A phenylalanine on one of the target's helices lay in the middle of the site studied here, among polar and acidic side chains. The target was a cyanobacterial protein annotated as containing an aminotransferase class I/classII large domain, and the binder was a nanobody. All complexes were modelled, so every structure and binding outcome below is a prediction rather than a measurement.

Target sequence: MSQRVTIAVPDELFERLQPVKQHFNISAVCQEALEMAVITQELKIQATETTNLVERLRAEKTVLLHKVQQEGFELGIRSSSSLSYKDFRHFERVNPVAAHLDEDVLDHLWGFLDFKNYPQQARLHDPDFAHLLEVDSQSRIVFAQGWVDGVLSVWQTLKNQVDSDQ

Starting nanobody: QVQLQESGGGLEQPGGSLRLSCATSGVIFNIVNMGWYRQAPGKQRELVATFLGRDIPIYADFVEGRFTISRDNAKNTVYLQMNGLRPEDTAVYYCHAKLWNRATRTNVDYWGQGTQVTVSS

Predicted structure:
Amino acid sequence: MSQRVTIAVPDELFERLQPVKQHFNISAVCQEALEMAVITQELKIQATETTNLVERLRAEKTVLLHKVQQEGFELGIRSSSSLSYKDFRHFERVNPVAAHLDEDVLDHLWGFLDFKNYPQQARLHDPDFAHLLEVDSQSRIVFAQGWVDGVLSVWQTLKNQVDSDQ
Amino acid sequence: QVQLQESGGGLEQPGGSLRLSCATSGVIFNIVNMGWYRQAPGKQRELVATFLGRDIPIYADFVEGRFTISRDNAKNTVYLQMNGLRPEDTAVYYCHAKLWNRATRTNVDYWGQGTQVTVSS
């Protein structure tokens, strides 16, 4: 079943069309042009939907990684009671952005978490974060950064009292 | 830019109850602690209750189990449920947050504008 579509043709084009119209199928030519126009619009719509989805997923990723960073930060605060003076002095010199590369950070951090044997020590607010840390390297990176930040936030409150020479 | 907004203060009778709320103006990061302080006229500001991080509540001794701090992590809102109110609880109550700034390597304190709690004698 086909539908009819009526178009207006400018007088100049109509006149030029009359002597040559038997050489082509006007309906077929118009149908082909309409199909190309429709395909072009469908591709534009699809591209817009993909852009919106990317923006939503980026926002969700940002929220998730911030939660992971805060979990690391709070673990860093809790870990501080078990750290030595030498540990605090070492972590002062660590670049927090590169904390995931520091061997002493990794040794202390994974010693508290023990993901392989006793994940209960992790005490993460959301169990999904424990699994995420197991499978996602970016999450591990921001977790280690947060951990160092947490340790340093405690050290900043203690340092002047400990060093006594003001 | 962090702004703290208190609500829930007012006038109450001895033995009465009030619930204070503190909402933040945006997403906050690296929370060292967040909670409540109070200041009576002519007195220094003093701790009432705070969370260390997100889950460890700490209370001043004078609270004596009468107040309960709680939070809604989804809304970044902290509450103070005040029961068994006494005239000596009369003060301006301030929301407080301490956040770690990685760039400056310092803890930074943020304060709300305060809400008045008055317990009639």
């Amino acid at each position: 079943m086909s539908q009819r579509v009526t178009i207006a043709v400018p007088d100049e084009l109509f006149e030029r069309l009359q002597p040559v119209k038997q050489h082509f199928n006007i309906s077929a030519v118009c149908q082909e042009a309409l199909e190309m126009a429709v395909i072009t619009q469908e591709l534009k719509i699809q591209a817009t939907e993909t852009t919106n989805l990317v923006e939503r997923l980026r926002a969700e990723k940002t929220v998730l990684l911030h939660k992971v960073q805060q979990e690391g930060f709070e673990l860093g605060i809790r870990s501080s009671s078990s750290l030595s003076y030498k540990d605090f002095r070492h972590f002062e010199r660590v670049n927090p952005v590169a904390a995931h590369l520091d061997e002493d950070v990794l040794d202390h951090l994974w010693g508290f978490l023990d993901f392989k044997n006793y994940p209960q020590q992790a005490r993460l607010h959301d169990p999904d974060f424990a699994h995420l840390l197991e499978v996602d390297s970016q999450s591990r990176i921001v977790f280690a950064q947060g951990w160092v930040d947490g340790v340093l936030s405690v050290w900043q409150t203690l340092k002047n009292q400990v060093d006594s020479d003001q | 830019q962090v702004q703290l907004q208190e609500s829930g203060g007012g006038l109450e009778q001895p033995g009465g109850s009030l619930r204070l709320s503190c909402a933040t103006s945006g997403v906050i990061f690296n929370i060292v602690n967040m909670g409540w302080y109070r200041q009576a006229p002519g007195k220094q500001r003093e701790l009432v209750a705070t969370f260390l991080g997100r889950d460890i509540p700490i209370y001043a001794d004078f609270v004596e189990g009468r107040f309960t701090i709680s939070r809604d992590n989804a809304k970044n809102t902290v509450y103070l449920q005040m029961n068994g109110l006494r005239p000596e609880d009369t003060a301006v109550y301030y929301c407080h947050a301490k956040l770690w700034n990685r760039a400056t390597r310092t803890n930074v304190d943020y304060w709300g504008q305060g809400t008045q709690v008055t317990v009639s004698s």

Numbering runs sequentially along each chain, not by an antibody scheme. At the start, the binder's CDR1 lay against target H66, Q69, Q70 and F73, and CDR2 reached target E71, E74 and I77. CDR3 spanned from the target's loop around P96 to the helix carrying D149 and Q156. Each variant was built on, and compared with, the best design so far, the incumbent.

## Variant 1: G53A/R102Y

The predicted consequence of G53A/R102Y was weakened binding. In CDR3, R102 had rested on target P96 and formed a salt bridge with D149, which tyrosine cannot do. G53, in CDR2, had only grazed target E74. The variant could not be placed reliably, leaving the cause uncertain, and the starting design stayed.

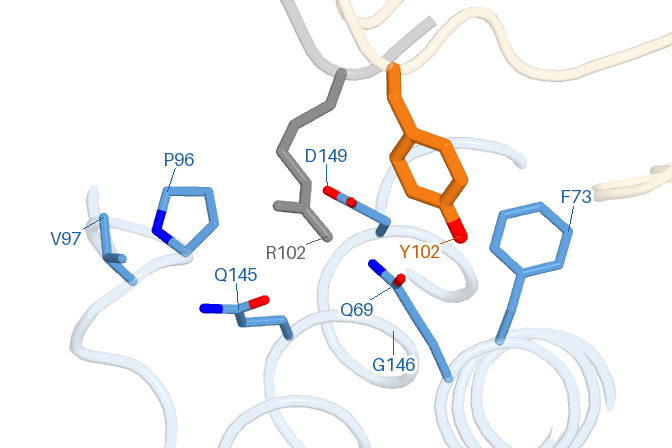
R102Y near target P96 and D149, with the old side chain gray, the new one orange and target residues blue. Here and below, any dashes link polar atoms that lie close in one sampled model; the discussion ignores those that don't recur across predictions.

## Variant 2: K98L/R102I

With K98L/R102I present, the binder's modelled hold tightened. In CDR3, K98 had lacked a steady partner, whereas leucine brushed target T157. I102 gave up the salt bridge and only skimmed target Q69 and D149, while binder F29 gained contact with target Q70. The contacts hardly explained the gain, though removing an unpaired charge at 98 may have helped. This variant became the incumbent.

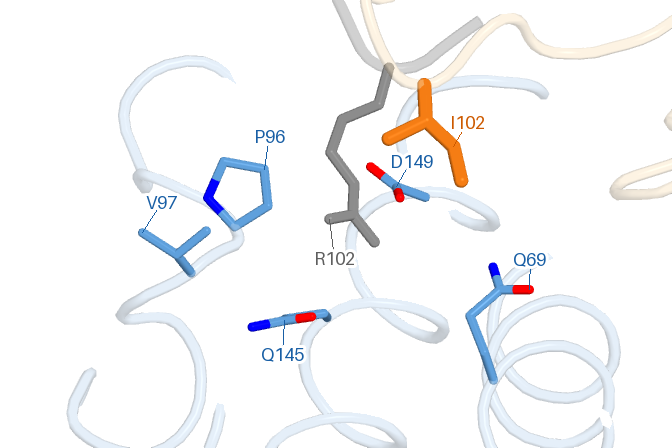
R102I with target Q69, P96 and D149.

## Variant 3: F29S/V32D

After F29S/V32D, computed binding moved sharply downward. These CDR1 swaps removed a ring lying against target H66 and Q70 and a valine now resting on target S153. No dependable pose emerged. Lost nonpolar surface and a carboxylate near target F73 were both plausible causes, and neither swap was kept.

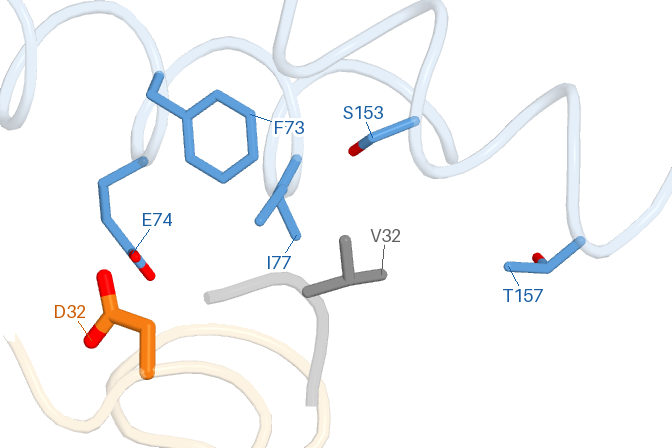
V32D laid onto the earlier design's pose, with target F73, I77 and S153.

## Variant 4: R54T/I102R

According to the prediction, R54T/I102R made the binder worse at holding the target. In CDR2, threonine hydrogen-bonded to target E74 but lost the salt bridge R54 had made with E71, and binder L52 left target I77. R102 regained target P96 and D149. The CDR2 losses may have outweighed that recovery, and the incumbent stood.

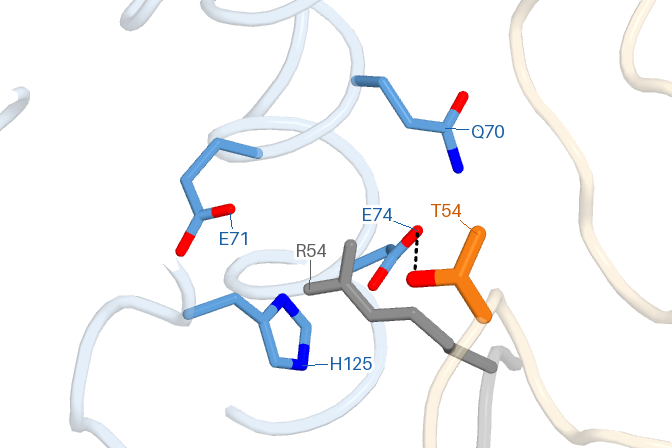
R54T with target E71, E74 and H125.

## Variant 5: F29L/L98Y

Introducing F29L/L98Y greatly lowered predicted binding, and the pair was dropped. Leucine shrank the binder side chain facing target H66 and Q70, while tyrosine added a large ring where L98 had just reached target T157. Without a trustworthy pose, lost contact at 29 could not be distinguished from crowding at 98.

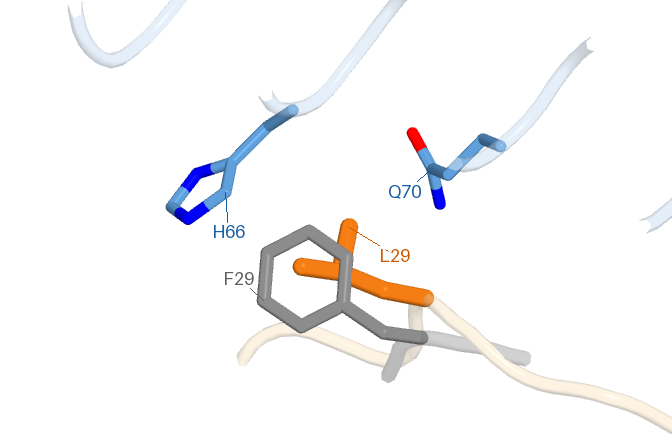
F29L laid onto the earlier design's pose, with target H66 and Q70.

## Variant 6: L98S/W100H

Our model estimated that L98S/W100H severely diminished binding. In CDR3, W100 had spread across target F73, D149, L152 and S153, a surface the smaller, more polar histidine would struggle to cover. Serine also stripped nonpolar bulk from binder position 98. The complex could not be modelled with confidence, and both swaps were discarded.

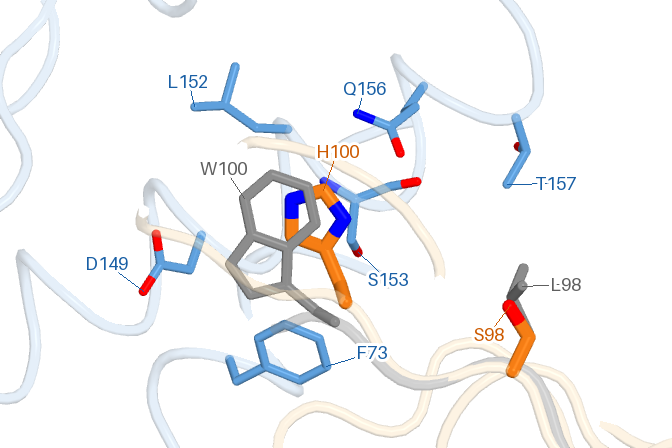
W100H/L98S laid onto the earlier design's pose, with target F73, D149, L152 and T157.

## Variant 7: N30W/G53N

The computed result of N30W/G53N was essentially preserved binding. In CDR1, tryptophan traded the hydrogen bond between N30 and target Q69 for broad contact with H66, Q69, Q70 and F73. Binder N53 settled against target I77, which glycine had scarcely reached. Added surface may have offset the lost bond, and the incumbent remained.

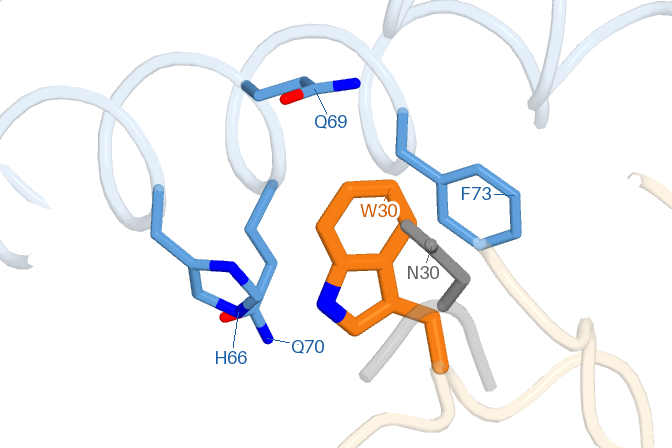
N30W with target H66, Q69, Q70 and F73.

## Variant 8: I28H/R54Y

With I28H/R54Y in place, the predicted hold loosened. Binder I28 had made no lasting contact, and histidine only brushed target Q70. Y54 still lay against target E74 but lost both the backbone hydrogen bond to it and the salt bridge to E71. As with threonine, a neutral residue seemed a poor match for these glutamates. Neither swap was retained.

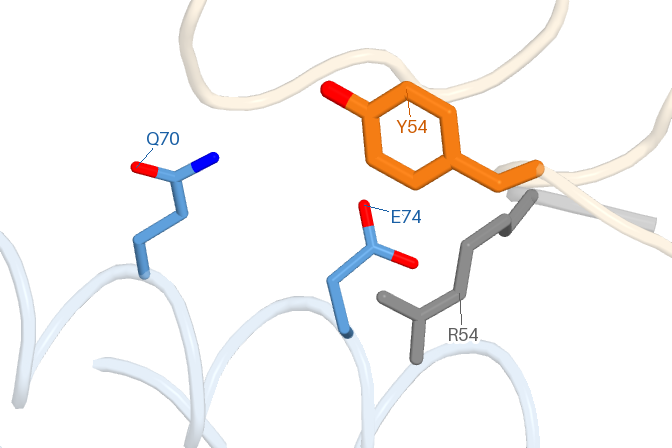
R54Y with target Q70 and E74, the old binder laid onto the new pose.

## Variant 9: V32Y/N107Q

Modelled binding after V32Y/N107Q fell far below the incumbent's, with no reliable pose. Binder V32 had sat against target S153, where tyrosine may have been too large. In CDR3, N107 had hydrogen-bonded to the backbone of S153 and to target Q156, an arrangement the longer glutamine could have upset. The pair was set aside.

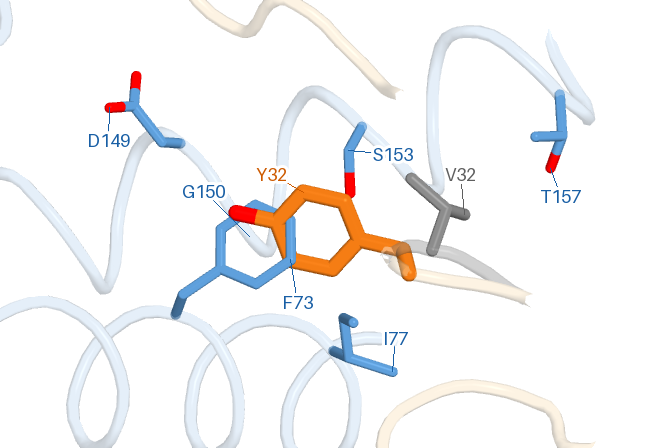
V32Y laid onto the earlier design's pose, with target F73, I77 and S153.

## Variant 10: F29I/V32I

By the prediction, F29I/V32I left the binder much worse at holding the target, and it was not kept. Both CDR1 positions stayed hydrophobic, yet the binder could not be positioned convincingly. Shape may therefore have mattered: isoleucine lacks the flat ring that met target H66 and Q70, and is bulkier than the valine beside target S153.

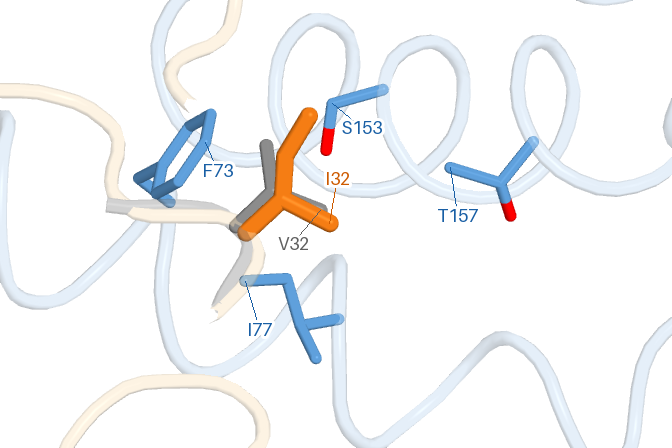
V32I laid onto the earlier design's pose, with target F73, I77 and S153.

## Variant 11: R105V/T106Y

Introducing R105V/T106Y cut computed binding drastically. In CDR3, R105 had lain against target P96, with its backbone bonded to Q156, which T106 only grazed. Valine's short reach or tyrosine's bulk could have disturbed this loop, but no credible pose was available to decide. The incumbent was unchanged.

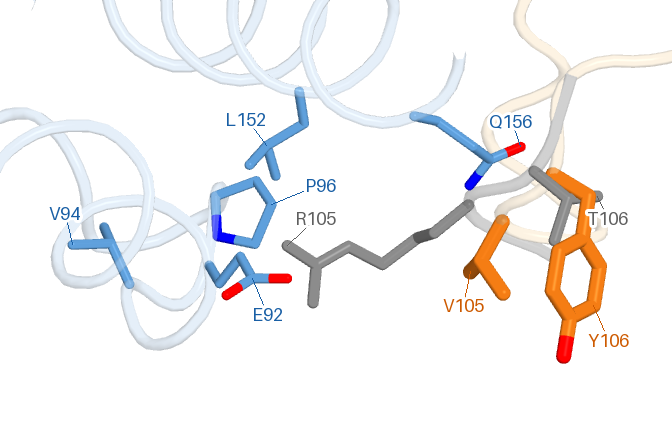
R105V/T106Y laid onto the earlier design's pose, with target E92, V94, P96 and Q156.

## Variant 12: N30L/I56T

Our model estimated that N30L/I56T left binding about the same, so the incumbent stayed. Binder L30 lost the hydrogen bond to target Q69 but rested on Q70 and F73, again suggesting that nonpolar contact could substitute. In CDR2, T56 gave up only a marginal contact with target R78.

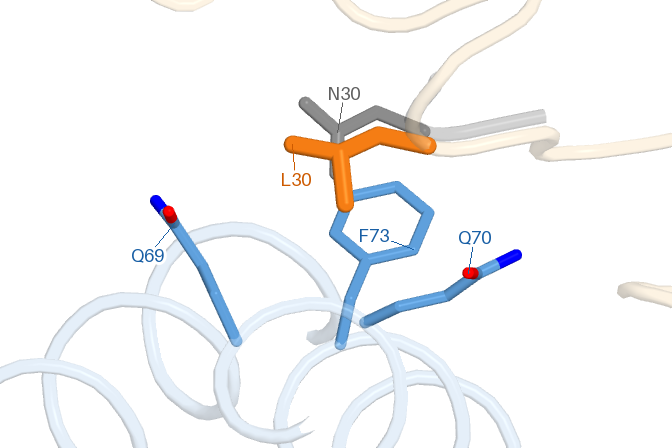
N30L with target Q69, Q70 and F73.

## Variant 13: F29L/N30L

The expected effect of F29L/N30L was roughly unchanged binding, and neither swap was adopted. Binder L29 made only glancing contact with target H66 and Q70, while L30 again met Q70 and F73. Since leucine at 29 was tolerated here, L98Y became the likelier cause of the loss in variant 5, unless L30 was compensating.

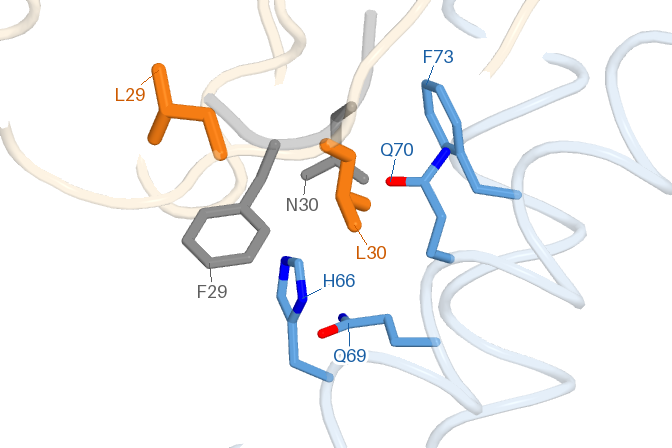
N30L/F29L with target H66, Q69, Q70 and F73.

## Variant 14: N33M/N101R

With N33M/N101R present, the modelled grip tightened, and this variant became the incumbent. Neither position, 33 in CDR1 or 101 in CDR3, held a steady target contact before or after, and binder F29 lost target Q70. The contacts did not explain the gain, which might have come from loop shape or added positive charge.

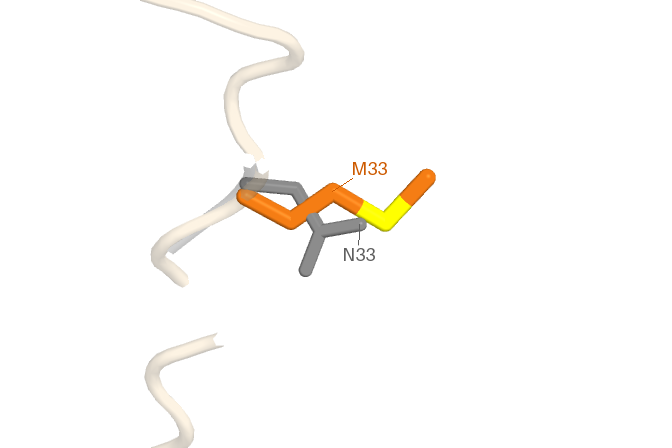
N33M with the old binder laid onto the new pose, and no target residue close enough to draw.

## Variant 15: F29Y/I102R

Predicted binding after F29Y/I102R moved upward. Binder F29 had been touching only target H66, whereas tyrosine also reached M36 and Q70. Where I102 had skimmed target D149, arginine formed a salt bridge, lay against P96 and bonded through its backbone to target E32. Binder V27 and A103 gained contact with target L43 and A28, respectively. The wider footprint probably helped, though neither swap could be credited alone. Both entered the incumbent.

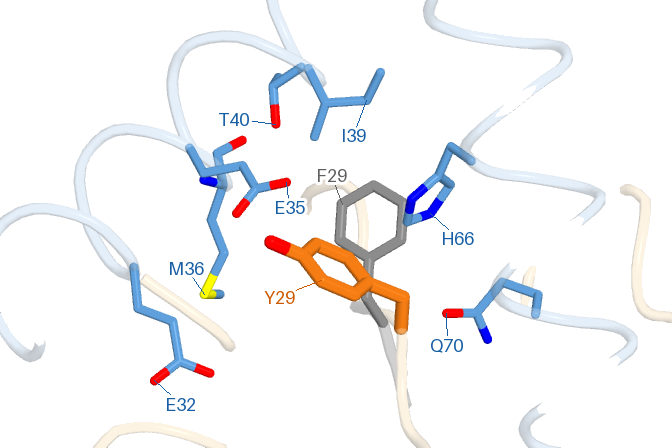
F29Y with target M36, H66 and Q70.

## Variant 16: V27Q/N30V

According to the prediction, V27Q/N30V made the binder far worse at holding the target, and it was rejected. In CDR1, V27 had nestled against target T40 and L43, and polar glutamine lost both. V30 kept target F73 but lost the hydrogen bonds to Q69 and Q70, while binder W100 lost its bond to target D149. Earlier tolerance of leucine and tryptophan at 30 cast suspicion on V27Q, although branched valine may also have fitted poorly.

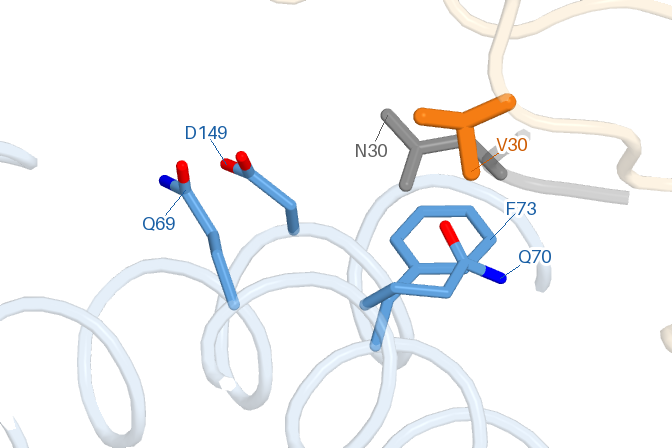
N30V with target Q69, Q70 and F73.

## The resulting design

The best design was variant 15, carrying F29Y/N33M/K98L/N101R relative to the start, with R102 restored. It was predicted to bind far better than the starting nanobody, through a confidently modelled interface in which binder R101 now lay against target E32 and M36.

Final nanobody: QVQLQESGGGLEQPGGSLRLSCATSGVIYNIVMMGWYRQAPGKQRELVATFLGRDIPIYADFVEGRFTISRDNAKNTVYLQMNGLRPEDTAVYYCHALLWRRATRTNVDYWGQGTQVTVSS

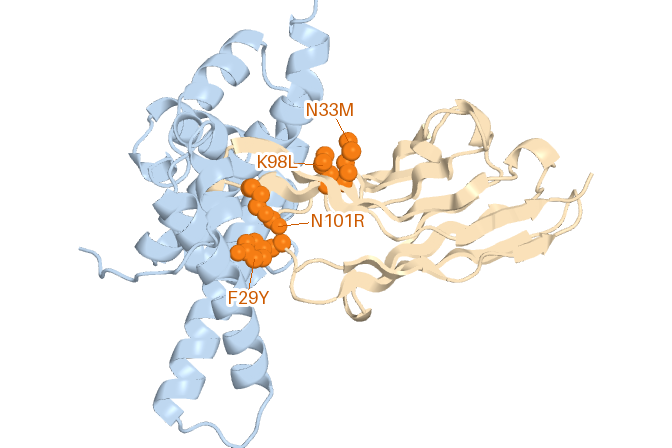
The final complex, with the target pale blue, the binder pale orange and side chains differing from the start as orange spheres.

## What the target wanted

The predictions favored nonpolar contact around target F73, flanked by arginines facing acidic residues. Binder W100 supplied a broad ring over target F73 and L152, V32 a compact side chain against target S153, Y29 an aromatic reaching target M36, H66 and Q70, and V27 a small hydrophobe for target T40 and L43. Leucine was the preferred residue at binder position 98.

On the polar margins, the models favored binder R54 against target E71, R105 bonding to the backbone of target E92 and V94, and N107 bonding to that of target S153. Binder R102 suited target D149, although an improved design had managed without it. Position 30 accepted asparagine, leucine or tryptophan.

Disfavored designs had a neutral residue at binder position 54, glutamine at 27 or 107, serine or isoleucine at 29, a charged or larger residue at 32, serine or tyrosine at 98, histidine at 100, or R105V/T106Y. Because swaps always came in pairs, these preferences remained inferences about the individual positions.